# Editing a minibinder against an N-acetyltransferase domain

The surface this binder covered was a largely helical patch on an N-acetyltransferase domain-containing protein. Aromatic and aliphatic side chains lay exposed there, with acidic residues among them and a polar loop at one edge.

The target sequence: MTLSLREIDSHNYEDVCDLELQPEQVGFLASNTWTLVEAAYNSGYHARAIYLSDQLVGLVMWVQETPERISIWRFMIDCNYQQQGLGRHALSMVIEEIKQVPDLNEIEICYSPKNSVAQRFFASLGFIETGMDVHDEDMLAVILL

The starting design, a minibinder of 71 residues: QRYISRELLDAMREFAREHGFPAFKFRDDGGVFFIVDEDARDERRRQLRNAERFLKAFLRFLLENRDDERR

Modelled complex:
Amino acid sequence: MTLSLREIDSHNYEDVCDLELQPEQVGFLASNTWTLVEAAYNSGYHARAIYLSDQLVGLVMWVQETPERISIWRFMIDCNYQQQGLGRHALSMVIEEIKQVPDLNEIEICYSPKNSVAQRFFASLGFIETGMDVHDEDMLAVILL
Amino acid sequence: QRYISRELLDAMREFAREHGFPAFKFRDDGGVFFIVDEDARDERRRQLRNAERFLKAFLRFLLENRDDERR
């Protein structure tokens, strides 16, 4: 069983759109379809499908916000594939790929300060909280490189 | 929270007009938006289905143009 990060194209995008989402925070339209629109329209947005062998199981998107900072804006595993350690393994692969980008100082992520499961999960991967965003809505955390 | 750029919003509106999708509005209330039919008295679920149908059509358009430009 091998995890891989694959490009999203006209052959697999609908399957990625249809991955079963977990509940999101109130008032947030967190569709995979919107994520893919953003990635397809904007340069510097990198969306990848997550496969376990040949089975699509998730989606990740990161954005190079500056030459020195990449931020992971979206990460999900289909709810039918959770509780198997796939999230940790896939995110570790993403972090290792991002580390190959030259001259980065940090990898950033954000999450709701109310989400203690996410908070502990990202802390276990080496993210250290730096404070709330400018809208006082999400907690920011970074891995310094 | 992410915002929809003015450029992306304009591209979506132009695509909607050119391909016969209904007129709609976008909201931004903390990174969330809704697509609403112009004359709709539709329930929320119908509006979300219409939004998803539109977004998939627009996404296909973007992916096909990206693939052409990569050649």
């Amino acid at each position: 069983m091998t995890l891989s990060l694959r490009e999203i194209d006209s052959h697999n995008y609908e399957d990625v759109c249809d991955l079963e989402l977990q509940p999101e925070q109130v008032g947030f339209l967190a569709s995979n379809t919107w994520t893919l629109v953003e990635a397809a329209y904007n340069s510097g947005y990198h969306a990848r499908a997550i496969y376990l062998s040949d089975q699509l199981v998730g989606l990740v998107m990161w954005v190079q916000e500056t030459p020195e900072r990449i931020s992971i804006w979206r990460f999900m595993i289909d709810c039918n594939y959770q509780q198997q350690g796939l999230g940790r393994h896939a995110l570790s692969m993403v972090i290792e790929e991002i580390k190959q980008v030259p001259d980065l100082n940090e990898i950033e992520i954000c999450y709701s300060p109310k989400n203690s499961v996410a908070q502990r999960f990202f802390a276990s991967l080496g993210f250290i909280e730096t404070g709330m965003d400018v809208h006082d809505e999400d907690m920011l955390a970074v891995i310094l490189l | 929270q992410r915002y929809i750029s003015r450029e992306l919003l304009d591209a979506m509106r132009e695509f909607a007009r050119e391909h016969g999708f209904p007129a709609f509005k976008f909201r931004d209330d903390g990174g969330v938006f809704f697509i609403v039919d112009e004359d709709a008295r539709d329930e929320r679920r119908r509006q979300l289905r219409n939004a998803e149908r539109f977004l998939k059509a627009f996404l296909r358009f973007l992916l096909e143009n990206r693939d052409d430009e990569r050649r």

At the outset, the binder's first helix lay against the target's W34 and Y41, while its second helix ran across the target's T33, V37 and Y13 toward the loop holding D9 and S10. All structures and binding outcomes here were computational estimates, and none was measured. In each round a script edited the binder, and the variant was compared with the working design, meaning the best one so far.

Round 1. With L8M, E52L and R66F together, the variant was expected to be a weaker binder. M8 kept the leucine's contacts with the target's W34 and Y41 and added V37. The binder's E52 had sat near the like-charged target D18, but it had also hydrogen-bonded to and packed against target T33, which L52 only grazed. F66 brushed target A40, where the arginine had made no lasting contact. The lost hydrogen bond may have outweighed the gains, including new packing on target F28, though no single edit could be blamed. The starting design stayed in place.

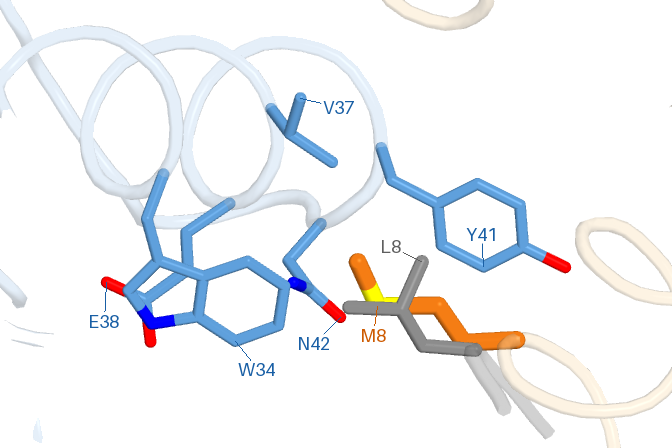
L8M beside the target's W34, V37, E38 and Y41, with the old side chain in gray, the new one in orange and target residues in blue. Dashes in these pictures mark polar contacts in a single prediction; only those that persist from model to model count as bonds in the text.

Round 2. A11L gave a variant expected to be about as strong a binder as the working design. Leucine rested on the target's Y41, just as alanine had. Elsewhere, binder R60 gained a hydrogen bond to target Y13, while binder E7 lost its backbone hydrogen bond to Y41. The extra bulk apparently bought little, and the edit was not kept.

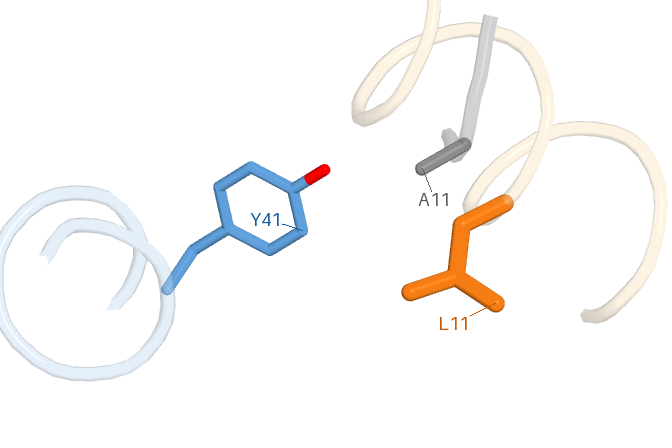
A11L next to the target's Y41.

Round 3. A weaker binder was the prediction for M12Q. Methionine had lain against the target's W34, whereas glutamine found no stable contact, and new packing by binder E7 and L8 did not make up for it. The two side chains are similar in length, so the likely problem was a polar amide replacing a greasy tip that suited the tryptophan ring. M12 stayed.

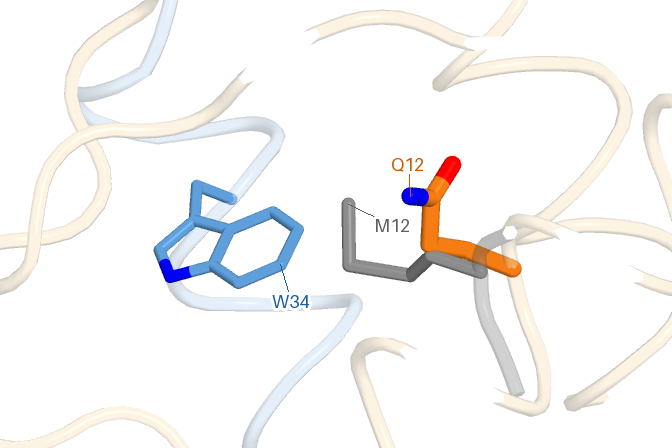
M12Q next to the target's W34.

Round 4. E43D was expected to make a stronger binder. This residue sat in a binder loop, and neither glutamate nor the shorter aspartate had a persistent contact with the target, so the contacts did not explain the result. The variant became the working design.

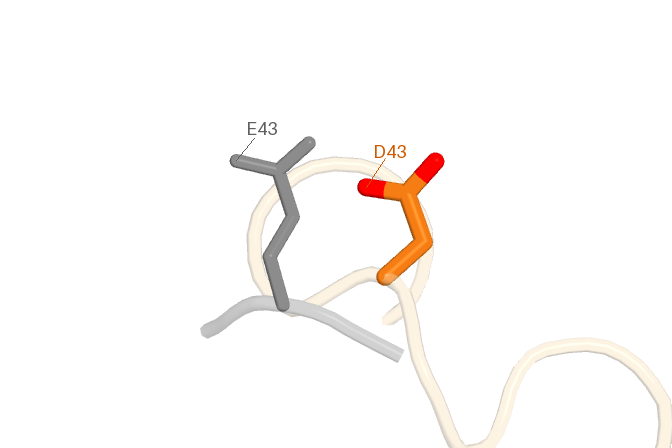
E43D, with no target residue near enough to be drawn.

Round 5. The combination of F33Y, L59F and L63R was expected to be a far weaker binder, and it could not be placed on the target with confidence. In the working design, F33 on the binder's second strand had touched target L29 and W34. On the second helix, L59 had nestled among target Y13, L36 and V37, and L63 against D9, S10 and Y13. A larger ring or a charge might have disrupted that fit, as might the added hydroxyl at position 33. All three edits were dropped.

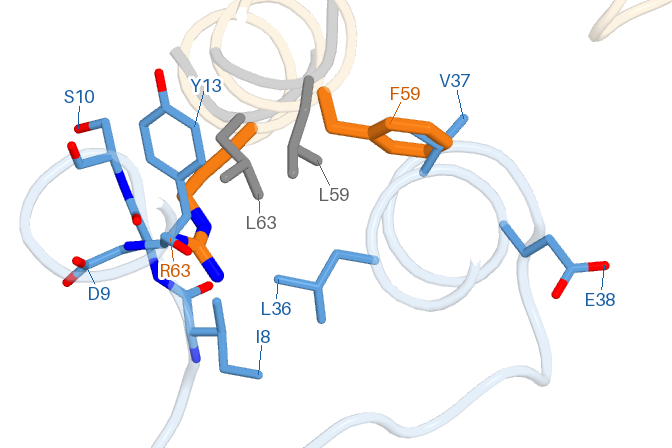
L59F and L63R, laid onto the earlier design's pose, near the target's D9, S10, Y13, L36 and V37.

Round 6. L8F, A51V and R71E produced what was expected to be a stronger binder. L8 had touched the target's W34 and Y41, and the broader phenylalanine ring also reached V37 and E38. On the second helix, V51 packed against target F28, which alanine had only skimmed, and binder L55 picked up target V37. Position 71 made no lasting contact before or after. Fuller hydrophobic packing was a plausible cause, though this round could not divide the credit. All three edits joined E43D in the working design.

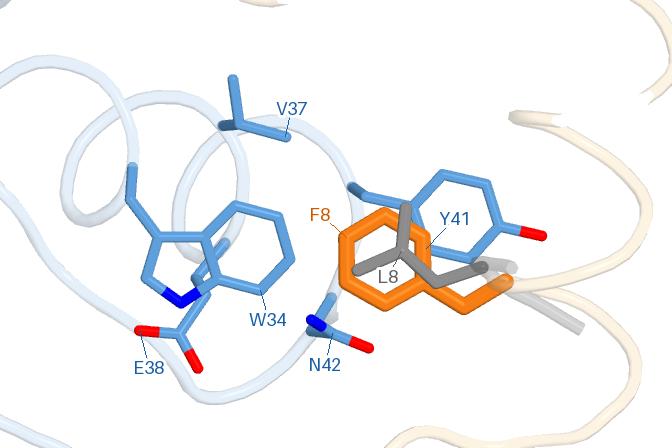
L8F among the target's W34, V37, E38 and Y41.

Round 7. Taken together, Q1R, E7R and M12Q were expected to yield a weaker binder. At the binder's N-terminus, faint contacts with target E65 and W73 gave way to equally faint ones with H135 and E137. R7 kept the hydrogen bond to target Y41, as one might anticipate for a backbone interaction. Q12 only grazed target W34, and binder I4 lost its hold on the same ring. Uncovering W34 fitted the lesson of round 3, though the other edits could have contributed. None was kept.

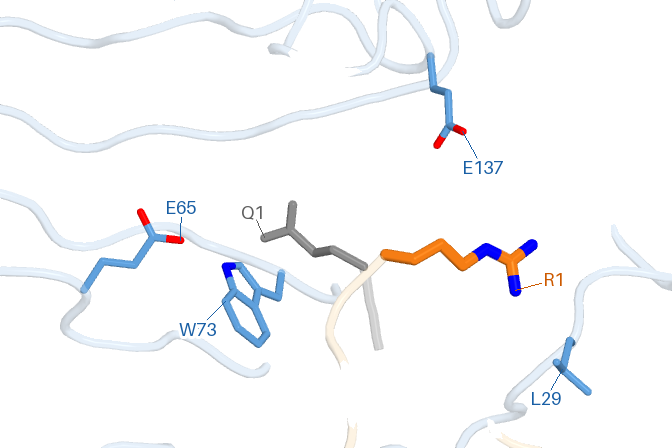
Q1R with the target's L29, E65, W73 and E137.

Round 8. For R2E, F8I and F58H, the expectation was a far weaker binder. Where F8 had spanned the target's W34, V37, E38 and Y41, the smaller, branched isoleucine held only Y41. H58 left the phenylalanine's place against target V37 to pack on and hydrogen-bond with Y41, and binder L55 lost V37 too. E2 merely brushed target A30, and binder E7 lost its bond to Y41. Stripping the cover from V37 probably mattered, and the working design stood.

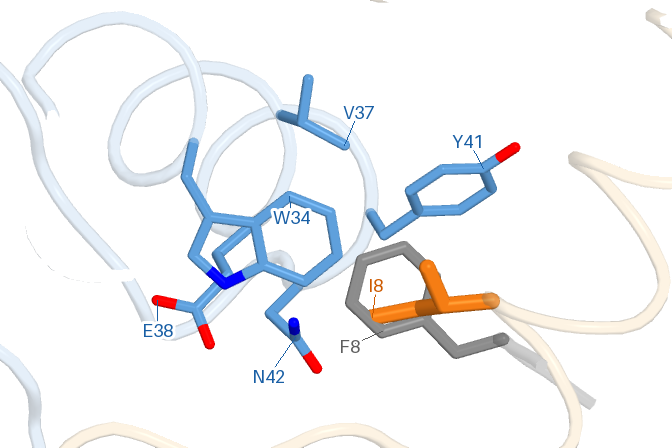
F8I among the target's W34, V37, E38 and Y41.

Round 9. K56A, L63Q and R66K also gave a variant expected to be a far weaker binder, with no reliable pose. Each edit replaced a second-helix residue that had been in contact with the target. K56 had formed a salt bridge with target D18 and lain along E14 and C17, L63 had packed by target Y13, and R66 had by now been hydrogen-bonding to the backbone of target I8. Alanine cannot form a salt bridge, glutamine is more polar than leucine, and lysine has a shorter reach than arginine. Any of these might have hurt, and all were discarded.

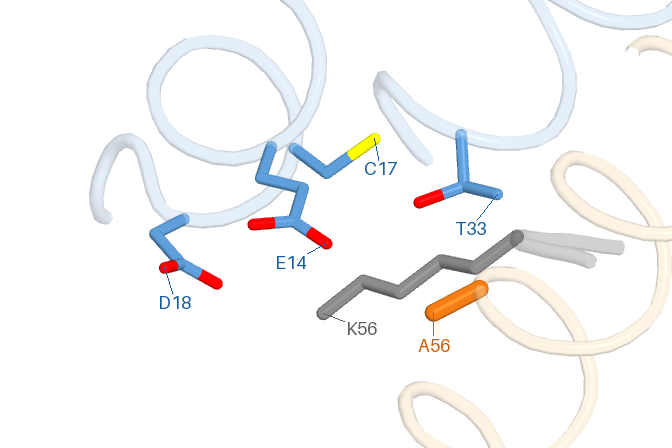
K56A near the target's E14, C17, D18 and T33.

Round 10. On its own, Q1R was expected to make a weaker binder. Arginine packed against the target's W73, which glutamine had hardly reached, so the contacts offered no reason for the decline. The result did suggest that M12Q need not have been the only liability in round 7. Q1 stayed.

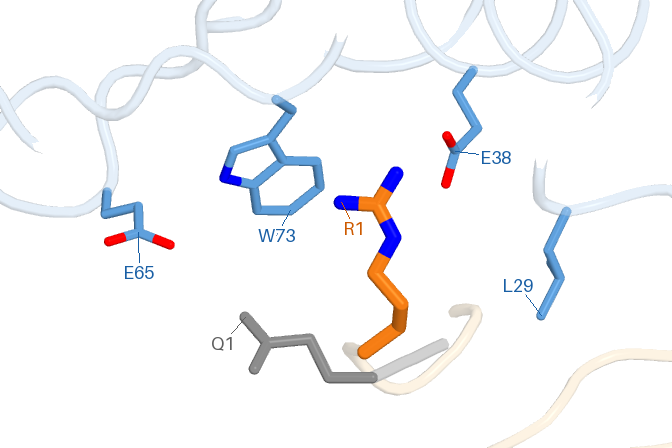
Q1R with the target's L29, E38, E65 and W73.

Round 11. E64N left the design expected to be neither a stronger nor a weaker binder. Both side chains only skimmed the target's S10 from the second helix, and binder K56 lost its packing on target E14. The charge at this peripheral position seemed to matter little, and the working design was unchanged.

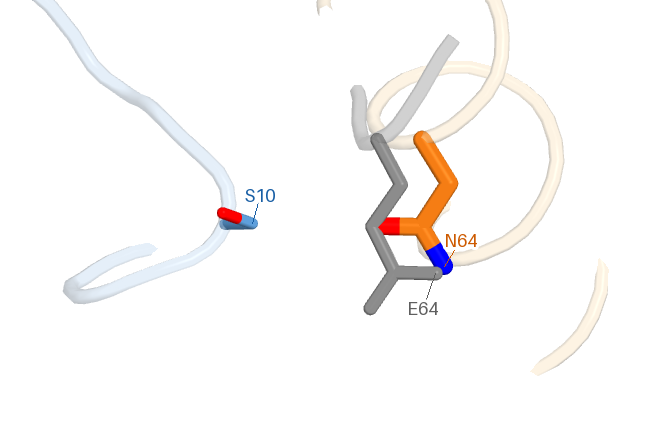
E64N beside the target's S10.

Round 12. A far weaker binder was expected from the single edit F8Q. Glutamine touched the target's Y41 and made a backbone hydrogen bond with it, but gave up W34, V37 and E38. Binder L55 also came away from V37. With no other edit involved, this was the clearest evidence that position 8 mattered, probably because a broad nonpolar ring could cover a patch that a slim polar chain could not. F8 was retained.

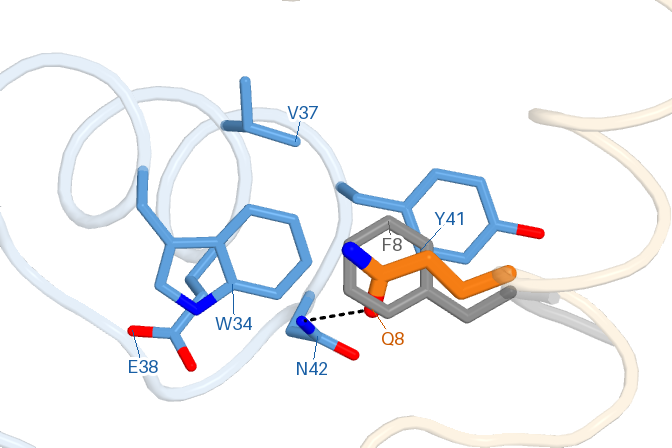
F8Q among the target's W34, V37, E38 and Y41.

Round 13. The I35T variant was expected to be a weaker binder. From the binder's second strand, isoleucine had packed on the target's F28, and the smaller, more polar threonine no longer reached the target consistently. Binder F33 lost target W34 as well, and K56 lost its packing on target E14. The strand appeared to supply useful hydrophobic contact alongside the helices, and I35 stayed.

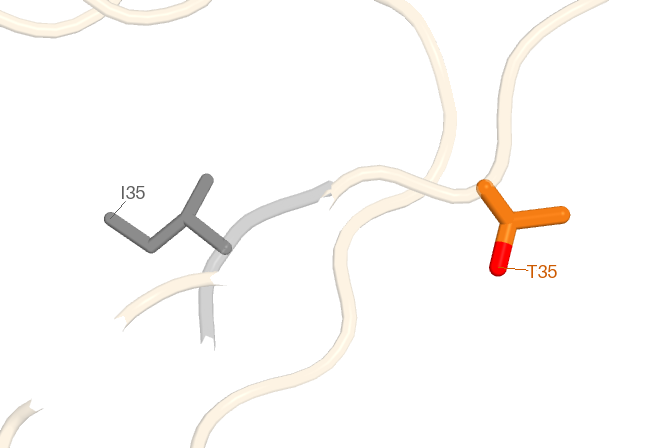
I35T, with the old binder laid onto the new pose and no target residue near enough to be drawn.

Round 14. F8Q, E52Q and E64R added up to a variant expected to be a far weaker binder. Q8 again held only the target's Y41, and binder I4 slipped off target W34. Q52 kept the hydrogen bond and packing with target T33 while removing the like charge near D18, and R64 lost the faint touch on target S10. Since F8Q alone had caused a large predicted drop, it could account for this one, and the other edits did not rescue it. The variant was set aside.

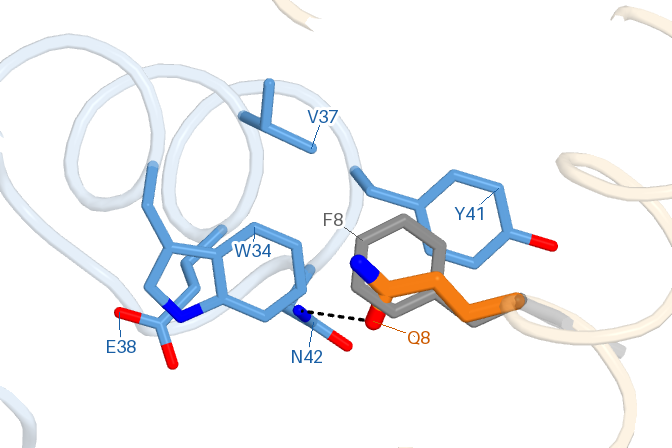
F8Q with the target's W34, V37, E38 and Y41 around it.

Round 15. With R2W, L59K and D67E, the design was expected to be a far weaker binder, and no dependable pose emerged. R2 had made no lasting contact in the working design. L59 had filled the hydrophobic site formed by target Y13, L36 and V37, a costly place to bury a lysine's charge. D67 had hydrogen-bonded to both the side chain and the backbone of target S10, a geometry the longer glutamate might have missed. The effects could not be separated, and nothing was carried forward.

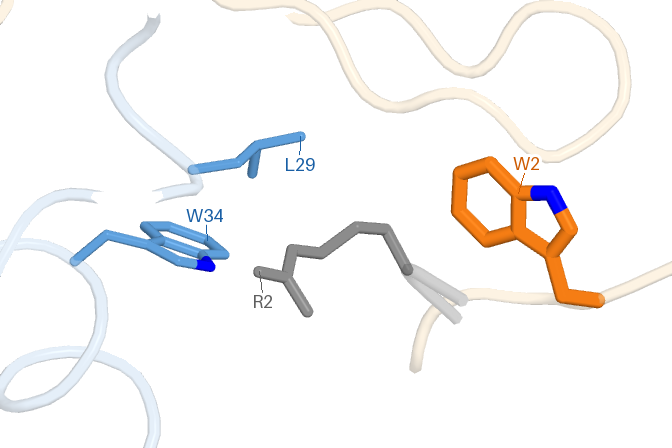
R2W, laid onto the earlier design's pose, near the target's L29 and W34.

Round 16. F8Y, E52Q and L62Y were together expected to make a far weaker binder. Y8 kept the phenylalanine's contacts and added a hydrogen bond to the backbone of target E38. Y62 still packed on target A40 and Y41 and bonded to the A40 backbone, while Q52 held on to target T33. However, binder E7 lost its bond to Y41, and L55 lost target V37. The tyrosines may have crowded the interface, but the contacts did not clearly explain so large a fall. The edits were rejected.

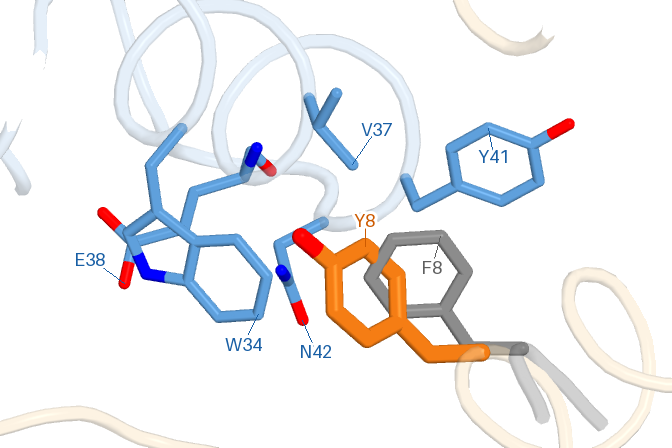
F8Y among the target's W34, V37, E38 and Y41.

The best design overall was the one from round 6, carrying L8F, E43D, A51V and R71E. It had a confidently predicted interface and was expected to be a far stronger binder than the starting design.

The final sequence: QRYISREFLDAMREFAREHGFPAFKFRDDGGVFFIVDEDARDDRRRQLRNVERFLKAFLRFLLENRDDERE

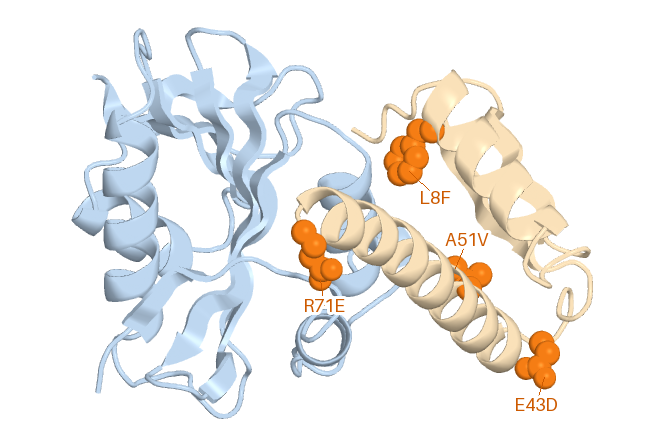
The whole final complex, with the target in pale blue, the binder in pale orange and the side chains that differ from the start as orange spheres.

The predictions favored a binder that covered the target's W34, V37, Y41 and F28 with well-fitted nonpolar side chains. Single edits gave the firmest support to phenylalanine at binder position 8, methionine at 12 against W34, and isoleucine at 35 against F28, since a polar replacement at each lowered predicted binding. The favored design also placed V51 on target F28, and F33, L55, F58, L59, L62 and L63 along the hydrophobic face extending to target Y13. Around that core, binder E52 hydrogen-bonded to target T33, K56 paired with D18, and R66 and D67 bonded to the loop at I8 and S10, although none of these was tested alone.

The predictions argued against polar side chains in the hydrophobic core and against arginine at binder position 1. More tentatively, because the edits came in groups, they disfavored a smaller branched residue at 8, tyrosines at 8 and 62 together, and extra bulk or charge at 59 and 63. New hydrogen bonds did not rescue any variant in which the packing on the target's V37 had loosened.